# Mutating a helical minibinder against a DUF1232 protein

The starting design was a 77-residue minibinder that laid two helices against its target, a DUF1232 domain-containing protein from Muribaculaceae. All structures and binding effects here were computed, not measured.

Target sequence: MDIKSFTNNLQKYADYYNPNALFEKIKNVARKAGVKLVYIVLLLYYSTLDKELPVKDRLKVIAALGYFILPLDLIPDALPGGFADDTAALIFVLKQVWNNLTPATKQKAHDRLLEWFGEISENELHIPGL

Starting design: NKKLKKARKKTKKEIKSTKKTIKHDKDLIKDAIKEMDDPNDEEMIKLLKAAKKLLKRHKKILKKLKKILKKIEKKLQ

Helix 1 ran from the target's Pro19 and Asn20, past Thr48 and Leu49, to Val55, Arg58 and Leu59. The connecting loop and the start of helix 2 offered acidic side chains to target Lys56. Helix 2 then returned across target Leu59, Gln11, Asp15 and Tyr17. Each step mutated the incumbent, meaning the best design so far.

## Step 1: K53H + I61F

With K53H + I61F present, the binder's predicted hold loosened. On helix 2, Lys53 had formed a salt bridge with target Asp15, and Ile61 had grazed target Asn18. Histidine, shorter and mostly neutral, probably could not keep that bridge, but the variant had no reliable pose and either mutation could have been responsible.

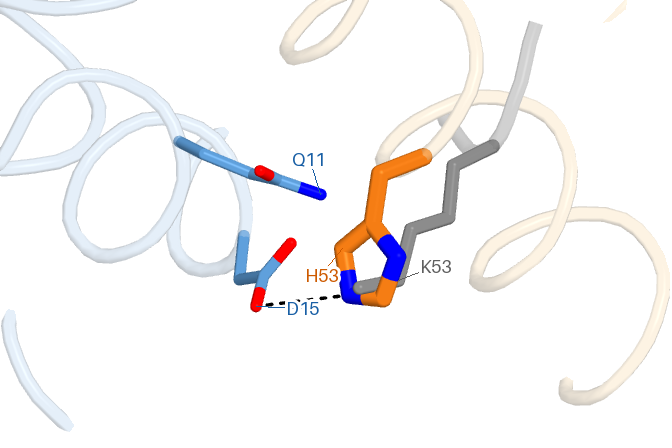
K53H near target Gln11 and Asp15, with the old side chain gray, the new one orange and target residues blue. Only one of the repeated predictions is pictured each time, with dashes for its possible hydrogen bonds; a bond that most other predictions lack is treated as absent in the text.

## Step 2: E35W + L54V

When E35W + L54V was introduced, modelled binding weakened. Binder Glu35 had hydrogen-bonded to the backbone of target Val55, while Leu54 had rested on target Tyr17. The new contacts were uncertain, though tryptophan lacks the carboxylate and valine has less reach than leucine.

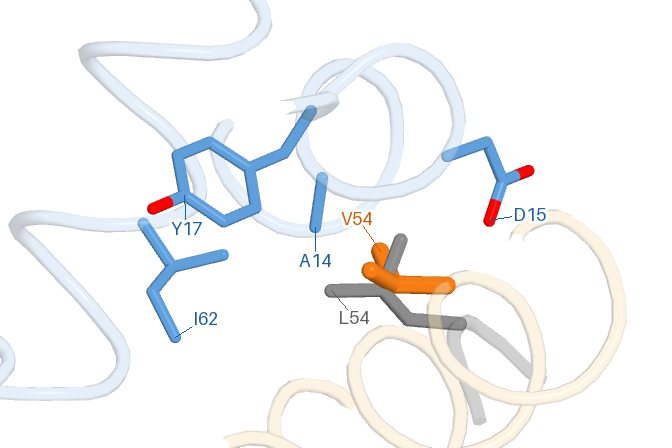
L54V beside target Ala14, Asp15, Tyr17 and Ile62.

## Step 3: E43Y + A51M

The computed verdict on E43Y + A51M was reduced binding. Binder Glu43 had paired with target Lys56 and Lys60, and Ala51 had just reached target Leu59. Lost charge and crowding were both plausible causes, with no dependable structure to separate them.

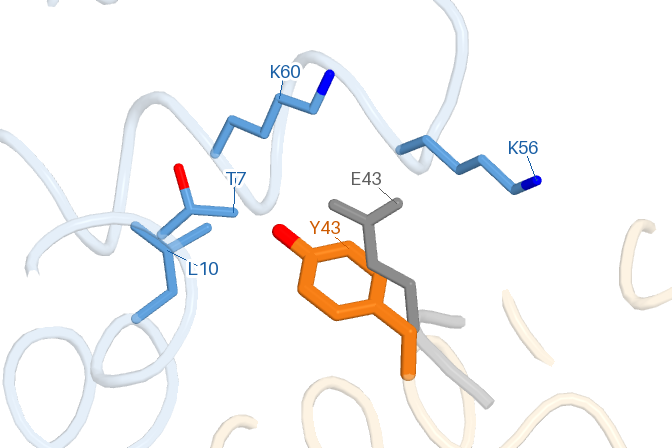
E43Y among target Thr7, Leu10, Lys56 and Lys60.

## Step 4: S17Y + H24L

After S17Y + H24L, the binder was expected to bind more loosely. On helix 1, Ser17 had hydrogen-bonded to target Asn20, and His24 to the backbone of target Thr48. The variant's placement was unclear, but leucine's side chain cannot hydrogen-bond, and tyrosine may have been too large.

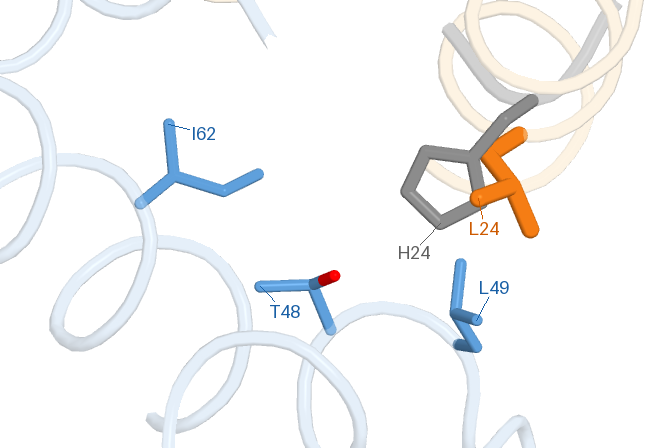
H24L beside target Thr48, Leu49 and Ile62.

## Step 5: T21Y + E43D

Modelling suggested that T21Y + E43D loosened binding relative to the incumbent. Binder Thr21 had lain against target Pro19, where a ring may not have fitted. Aspartate kept the charge of binder Glu43 but perhaps fell short of the target's lysines. No trustworthy pose emerged to test either idea.

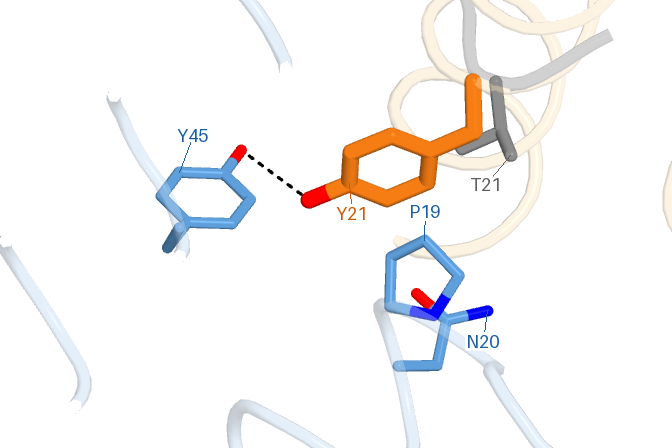
T21Y near target Pro19, Asn20 and Tyr45.

## Step 6: L28A + L47A

In silico, the L28A + L47A variant's affinity declined. These binder leucines, one from each helix, had converged on target Leu59. Trimming them to methyl groups probably removed hydrophobic packing from the middle of the interface, and the binder no longer settled into a clear position.

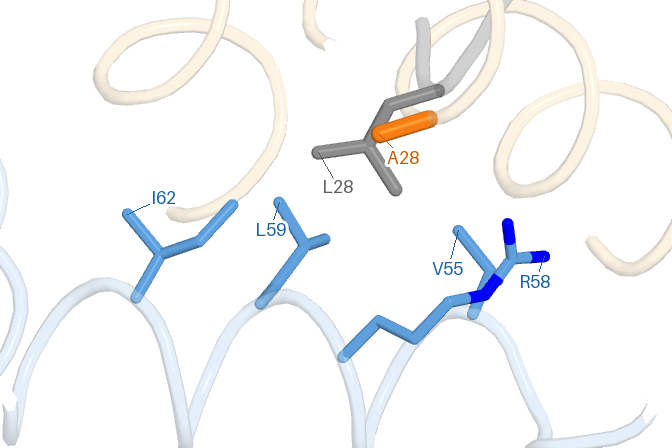
L28A overlaid on the incumbent's pose, with target Val55, Arg58, Leu59 and Ile62.

## Step 7: D31F

With D31F in place, the binder's computed grip slackened. Asp31 on helix 1 had formed a salt bridge with target Arg58, which phenylalanine cannot do. Although the new pose was unreliable, this lone mutation suggested a need for negative charge, modest size or both.

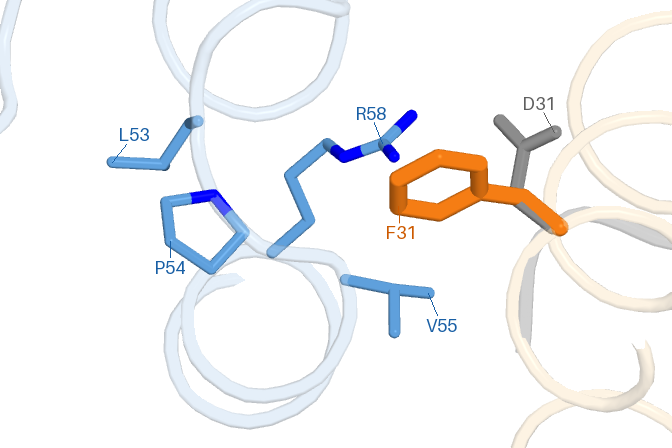
D31F overlaid on the incumbent's pose, near target Pro54, Val55 and Arg58.

## Step 8: M44V

Once M44V was introduced, predicted binding weakened. Met44, early in helix 2, had leaned on target Lys56. Valine is shorter and less favorable in a helix, so it may have cost packing or local stability, though its contacts could not be established.

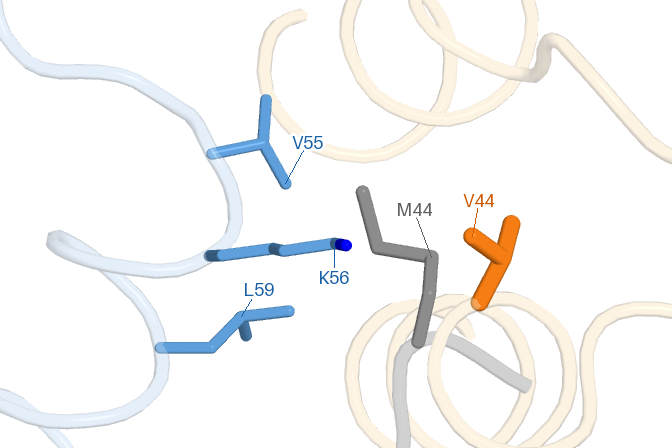
M44V beside target Val55, Lys56 and Leu59.

## Step 9: E14S + S17T

The modelled verdict on E14S + S17T was roughly unchanged binding. Binder position 14 skimmed target Asn20 before and after, while Thr17 pressed against that asparagine instead of hydrogen-bonding. Elsewhere, binder His24 lost target Thr48, and Glu43 lost its bridge to target Lys60. These contacts seemed dispensable here, and the starting design remained the incumbent.

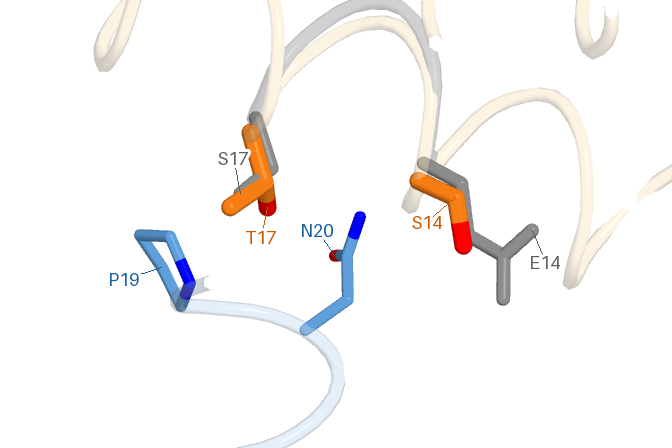
E14S + S17T near target Pro19 and Asn20.

## Step 10: E35W + K46A

After E35W + K46A, the binder was predicted to bind less tightly. Binder Lys46 had touched target Gln11, and Glu35 had held target Val55, but the variant gave no credible pose. The mutation shared with step 2 cast suspicion on E35W without isolating it.

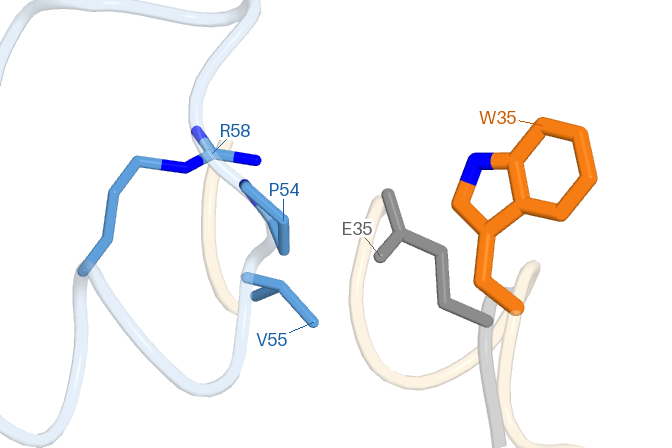
E35W overlaid on the incumbent's pose, with target Pro54, Val55 and Arg58.

## Step 11: L47Y + A50M

The modelled complex suggested that L47Y + A50M tightened binding greatly. On helix 2, Tyr47 kept leucine's contact with target Leu59 and added target Lys56. Where Ala50 had met only target Gln11, Met50 also reached target Leu10 and Leu59.

A broad ring and a long, flexible side chain probably buried more nonpolar surface, although neither could be credited alone. The gain came even though binder His24 lost target Thr48 and Asp41 lost its bridge to target Lys56. Both mutations were carried forward.

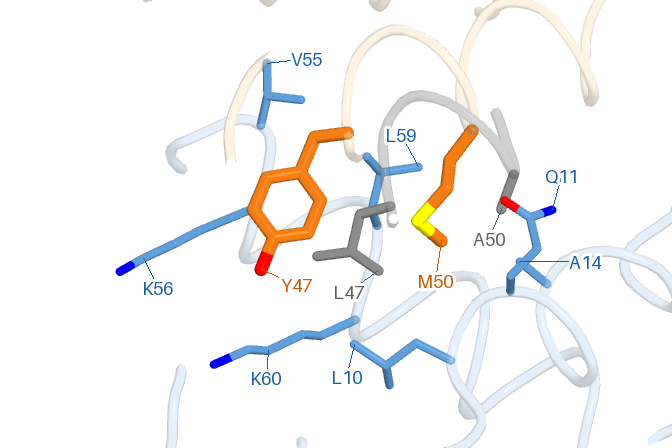
L47Y + A50M against target Leu10, Gln11, Ala14, Lys56, Leu59 and Lys60.

## Step 12: A32K

In silico, the A32K variant's affinity fell far below the new incumbent's. Ala32 on helix 1 had nestled against target Val55. The variant could not be placed reliably, perhaps because a long, charged side chain did not suit that close, nonpolar contact.

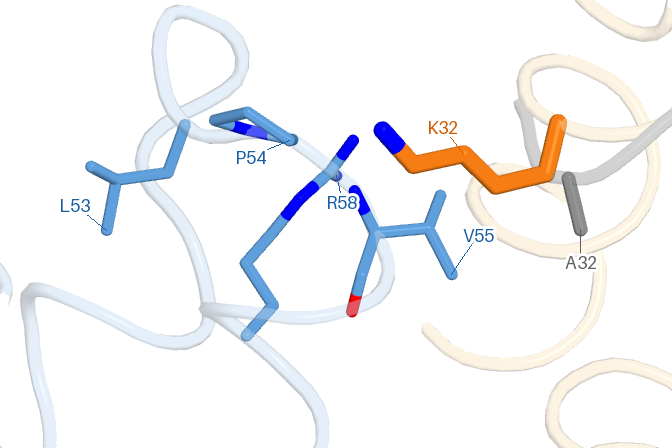
A32K overlaid on the incumbent's pose, near target Pro54, Val55 and Arg58.

## Step 13: L28F

With L28F present, the predicted hold loosened sharply. Binder Leu28 had fitted among target Val55, Arg58 and Leu59. Phenylalanine is also hydrophobic, so its larger, rigid shape was the likely problem, though no firm pose confirmed a clash.

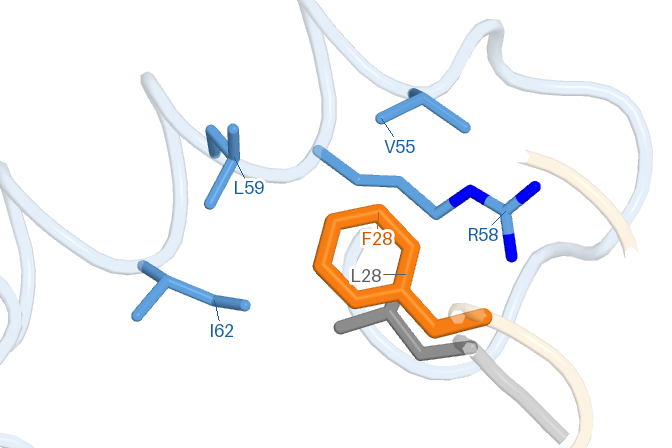
L28F among target Val55, Arg58, Leu59 and Ile62.

## Step 14: R57I

When R57I was introduced, computed binding weakened greatly. Arg57 on helix 2 had hydrogen-bonded to the backbones of target Asp15 and Tyr17. Isoleucine still touched Asp15 but had no side-chain donors, and binder Met50 also slipped off target Leu10. The arginine had probably helped anchor this helix.

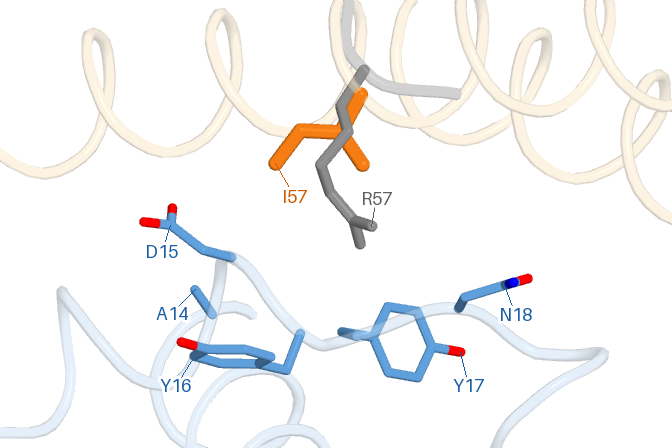
R57I alongside target residues Ala14 through Asn18.

## Step 15: K53R

The predicted verdict on K53R was improved binding. Binder Arg53 kept the salt bridge to target Asp15, and its flat guanidinium group may have matched the carboxylate better than lysine's amine. Binder His24 regained target Thr48, while Asp27 lost its bridge to target Lys51 and Leu28 lost some packing, so the contacts did not fully explain the gain. K53R joined the incumbent.

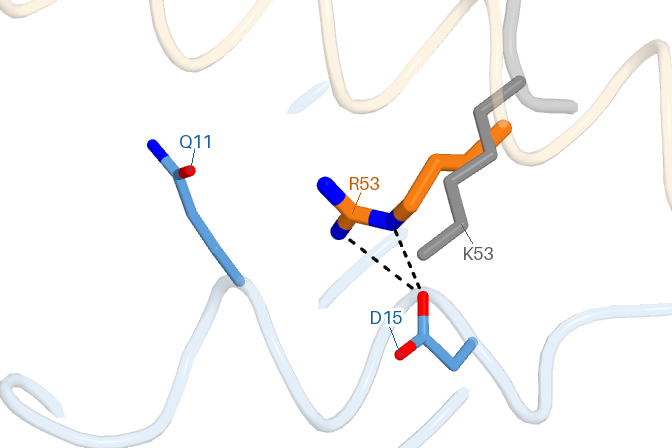
K53R near target Gln11 and Asp15.

## Step 16: S17I

After S17I, the binder was expected to bind much as before. Ile17 traded serine's hydrogen bond with target Asn20 for simple contact, as threonine had in step 9. That bond again appeared optional, and the incumbent kept its serine.

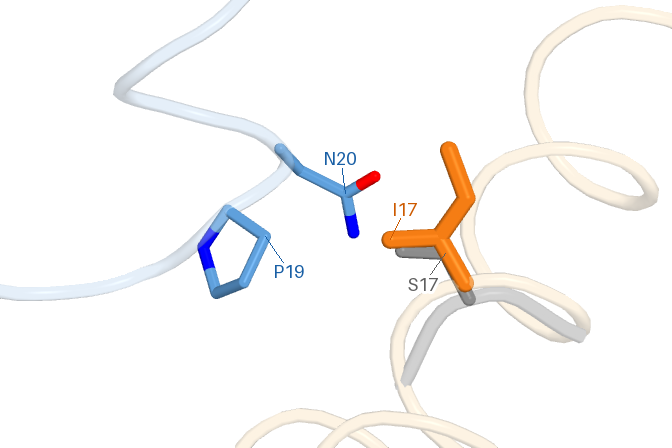
S17I beside target Pro19 and Asn20.

## Step 17: D41Y + H58L

The modelled complex suggested that D41Y + H58L loosened binding severely. Asp41 in the binder's loop had paired with target Lys56, whereas tyrosine found no lasting partner. Binder His58 had hydrogen-bonded to the backbone of target Tyr17, whereas leucine only brushed target Pro19. Steps 11 and 16 had tolerated losing the Asp41 bridge, which pointed toward H58L without proving it responsible.

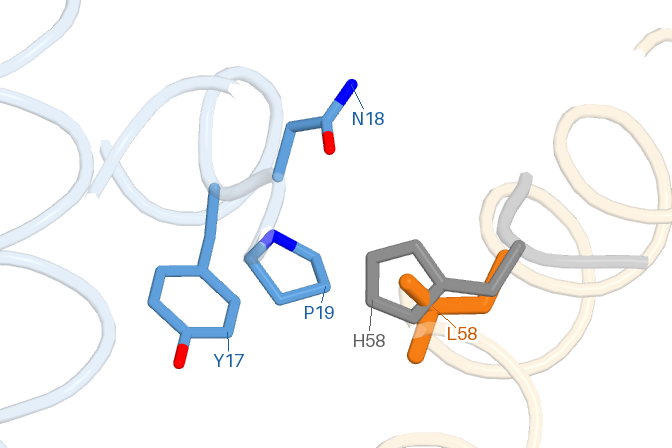
H58L near target Tyr17, Asn18 and Pro19.

## Step 18: L54W

In silico, the L54W variant's affinity dropped steeply. Binder Leu54 had made only light contact with target Ala14, Tyr17 and Ile62. Tryptophan yielded no convincing pose, possibly because that gap was too small for its fused rings.

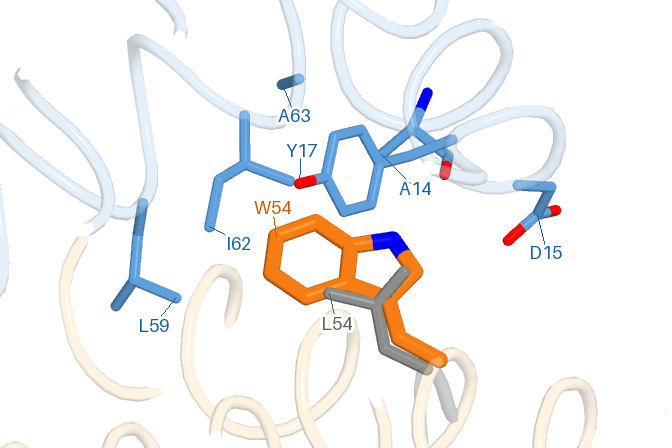
L54W among target Ala14, Tyr17, Leu59 and Ile62.

## The final design and what the target wants

The best design carried L47Y + A50M + K53R. It had a confidently modelled interface and far better predicted binding than the start.

Final sequence: NKKLKKARKKTKKEIKSTKKTIKHDKDLIKDAIKEMDDPNDEEMIKYLKMAKRLLKRHKKILKKLKKILKKIEKKLQ

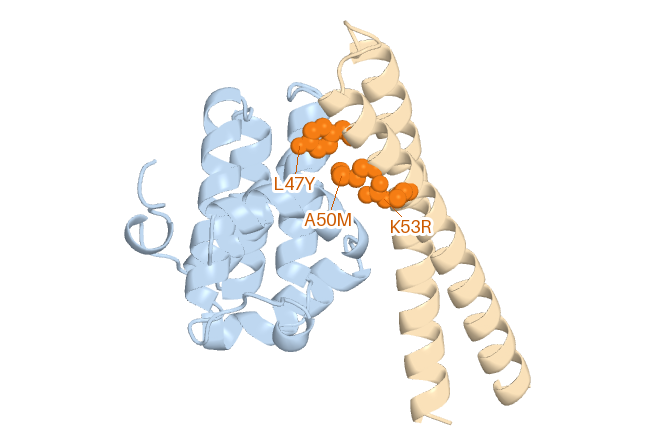
The final complex, with the target pale blue, the binder pale orange and the L47Y + A50M + K53R side chains as orange spheres.

The predictions favored a hydrophobic centre fitted around target Leu59 and Val55. On the binder, that meant the larger Tyr47 and Met50 together, a medium-sized Leu28, a small Ala32 and a flexible Met44. Around this centre they favored matched polar groups: Asp31 facing target Arg58, Arg53 facing target Asp15, and hydrogen-bonding side chains at position 57 and probably 58, beside the target backbone from Asp15 to Tyr17. Keeping binder Glu35 and Glu43 also looked prudent, though that evidence came only from paired mutations.

Binder position 17 tolerated threonine or isoleucine. The predictions disfavored aromatic bulk at positions 28, 31 and 54, lysine at 32, valine at 44, isoleucine at 57, and shrinking 28 and 47 together. Substantial added bulk paid off only in the pair at 47 and 50, where more target surface apparently lay within reach.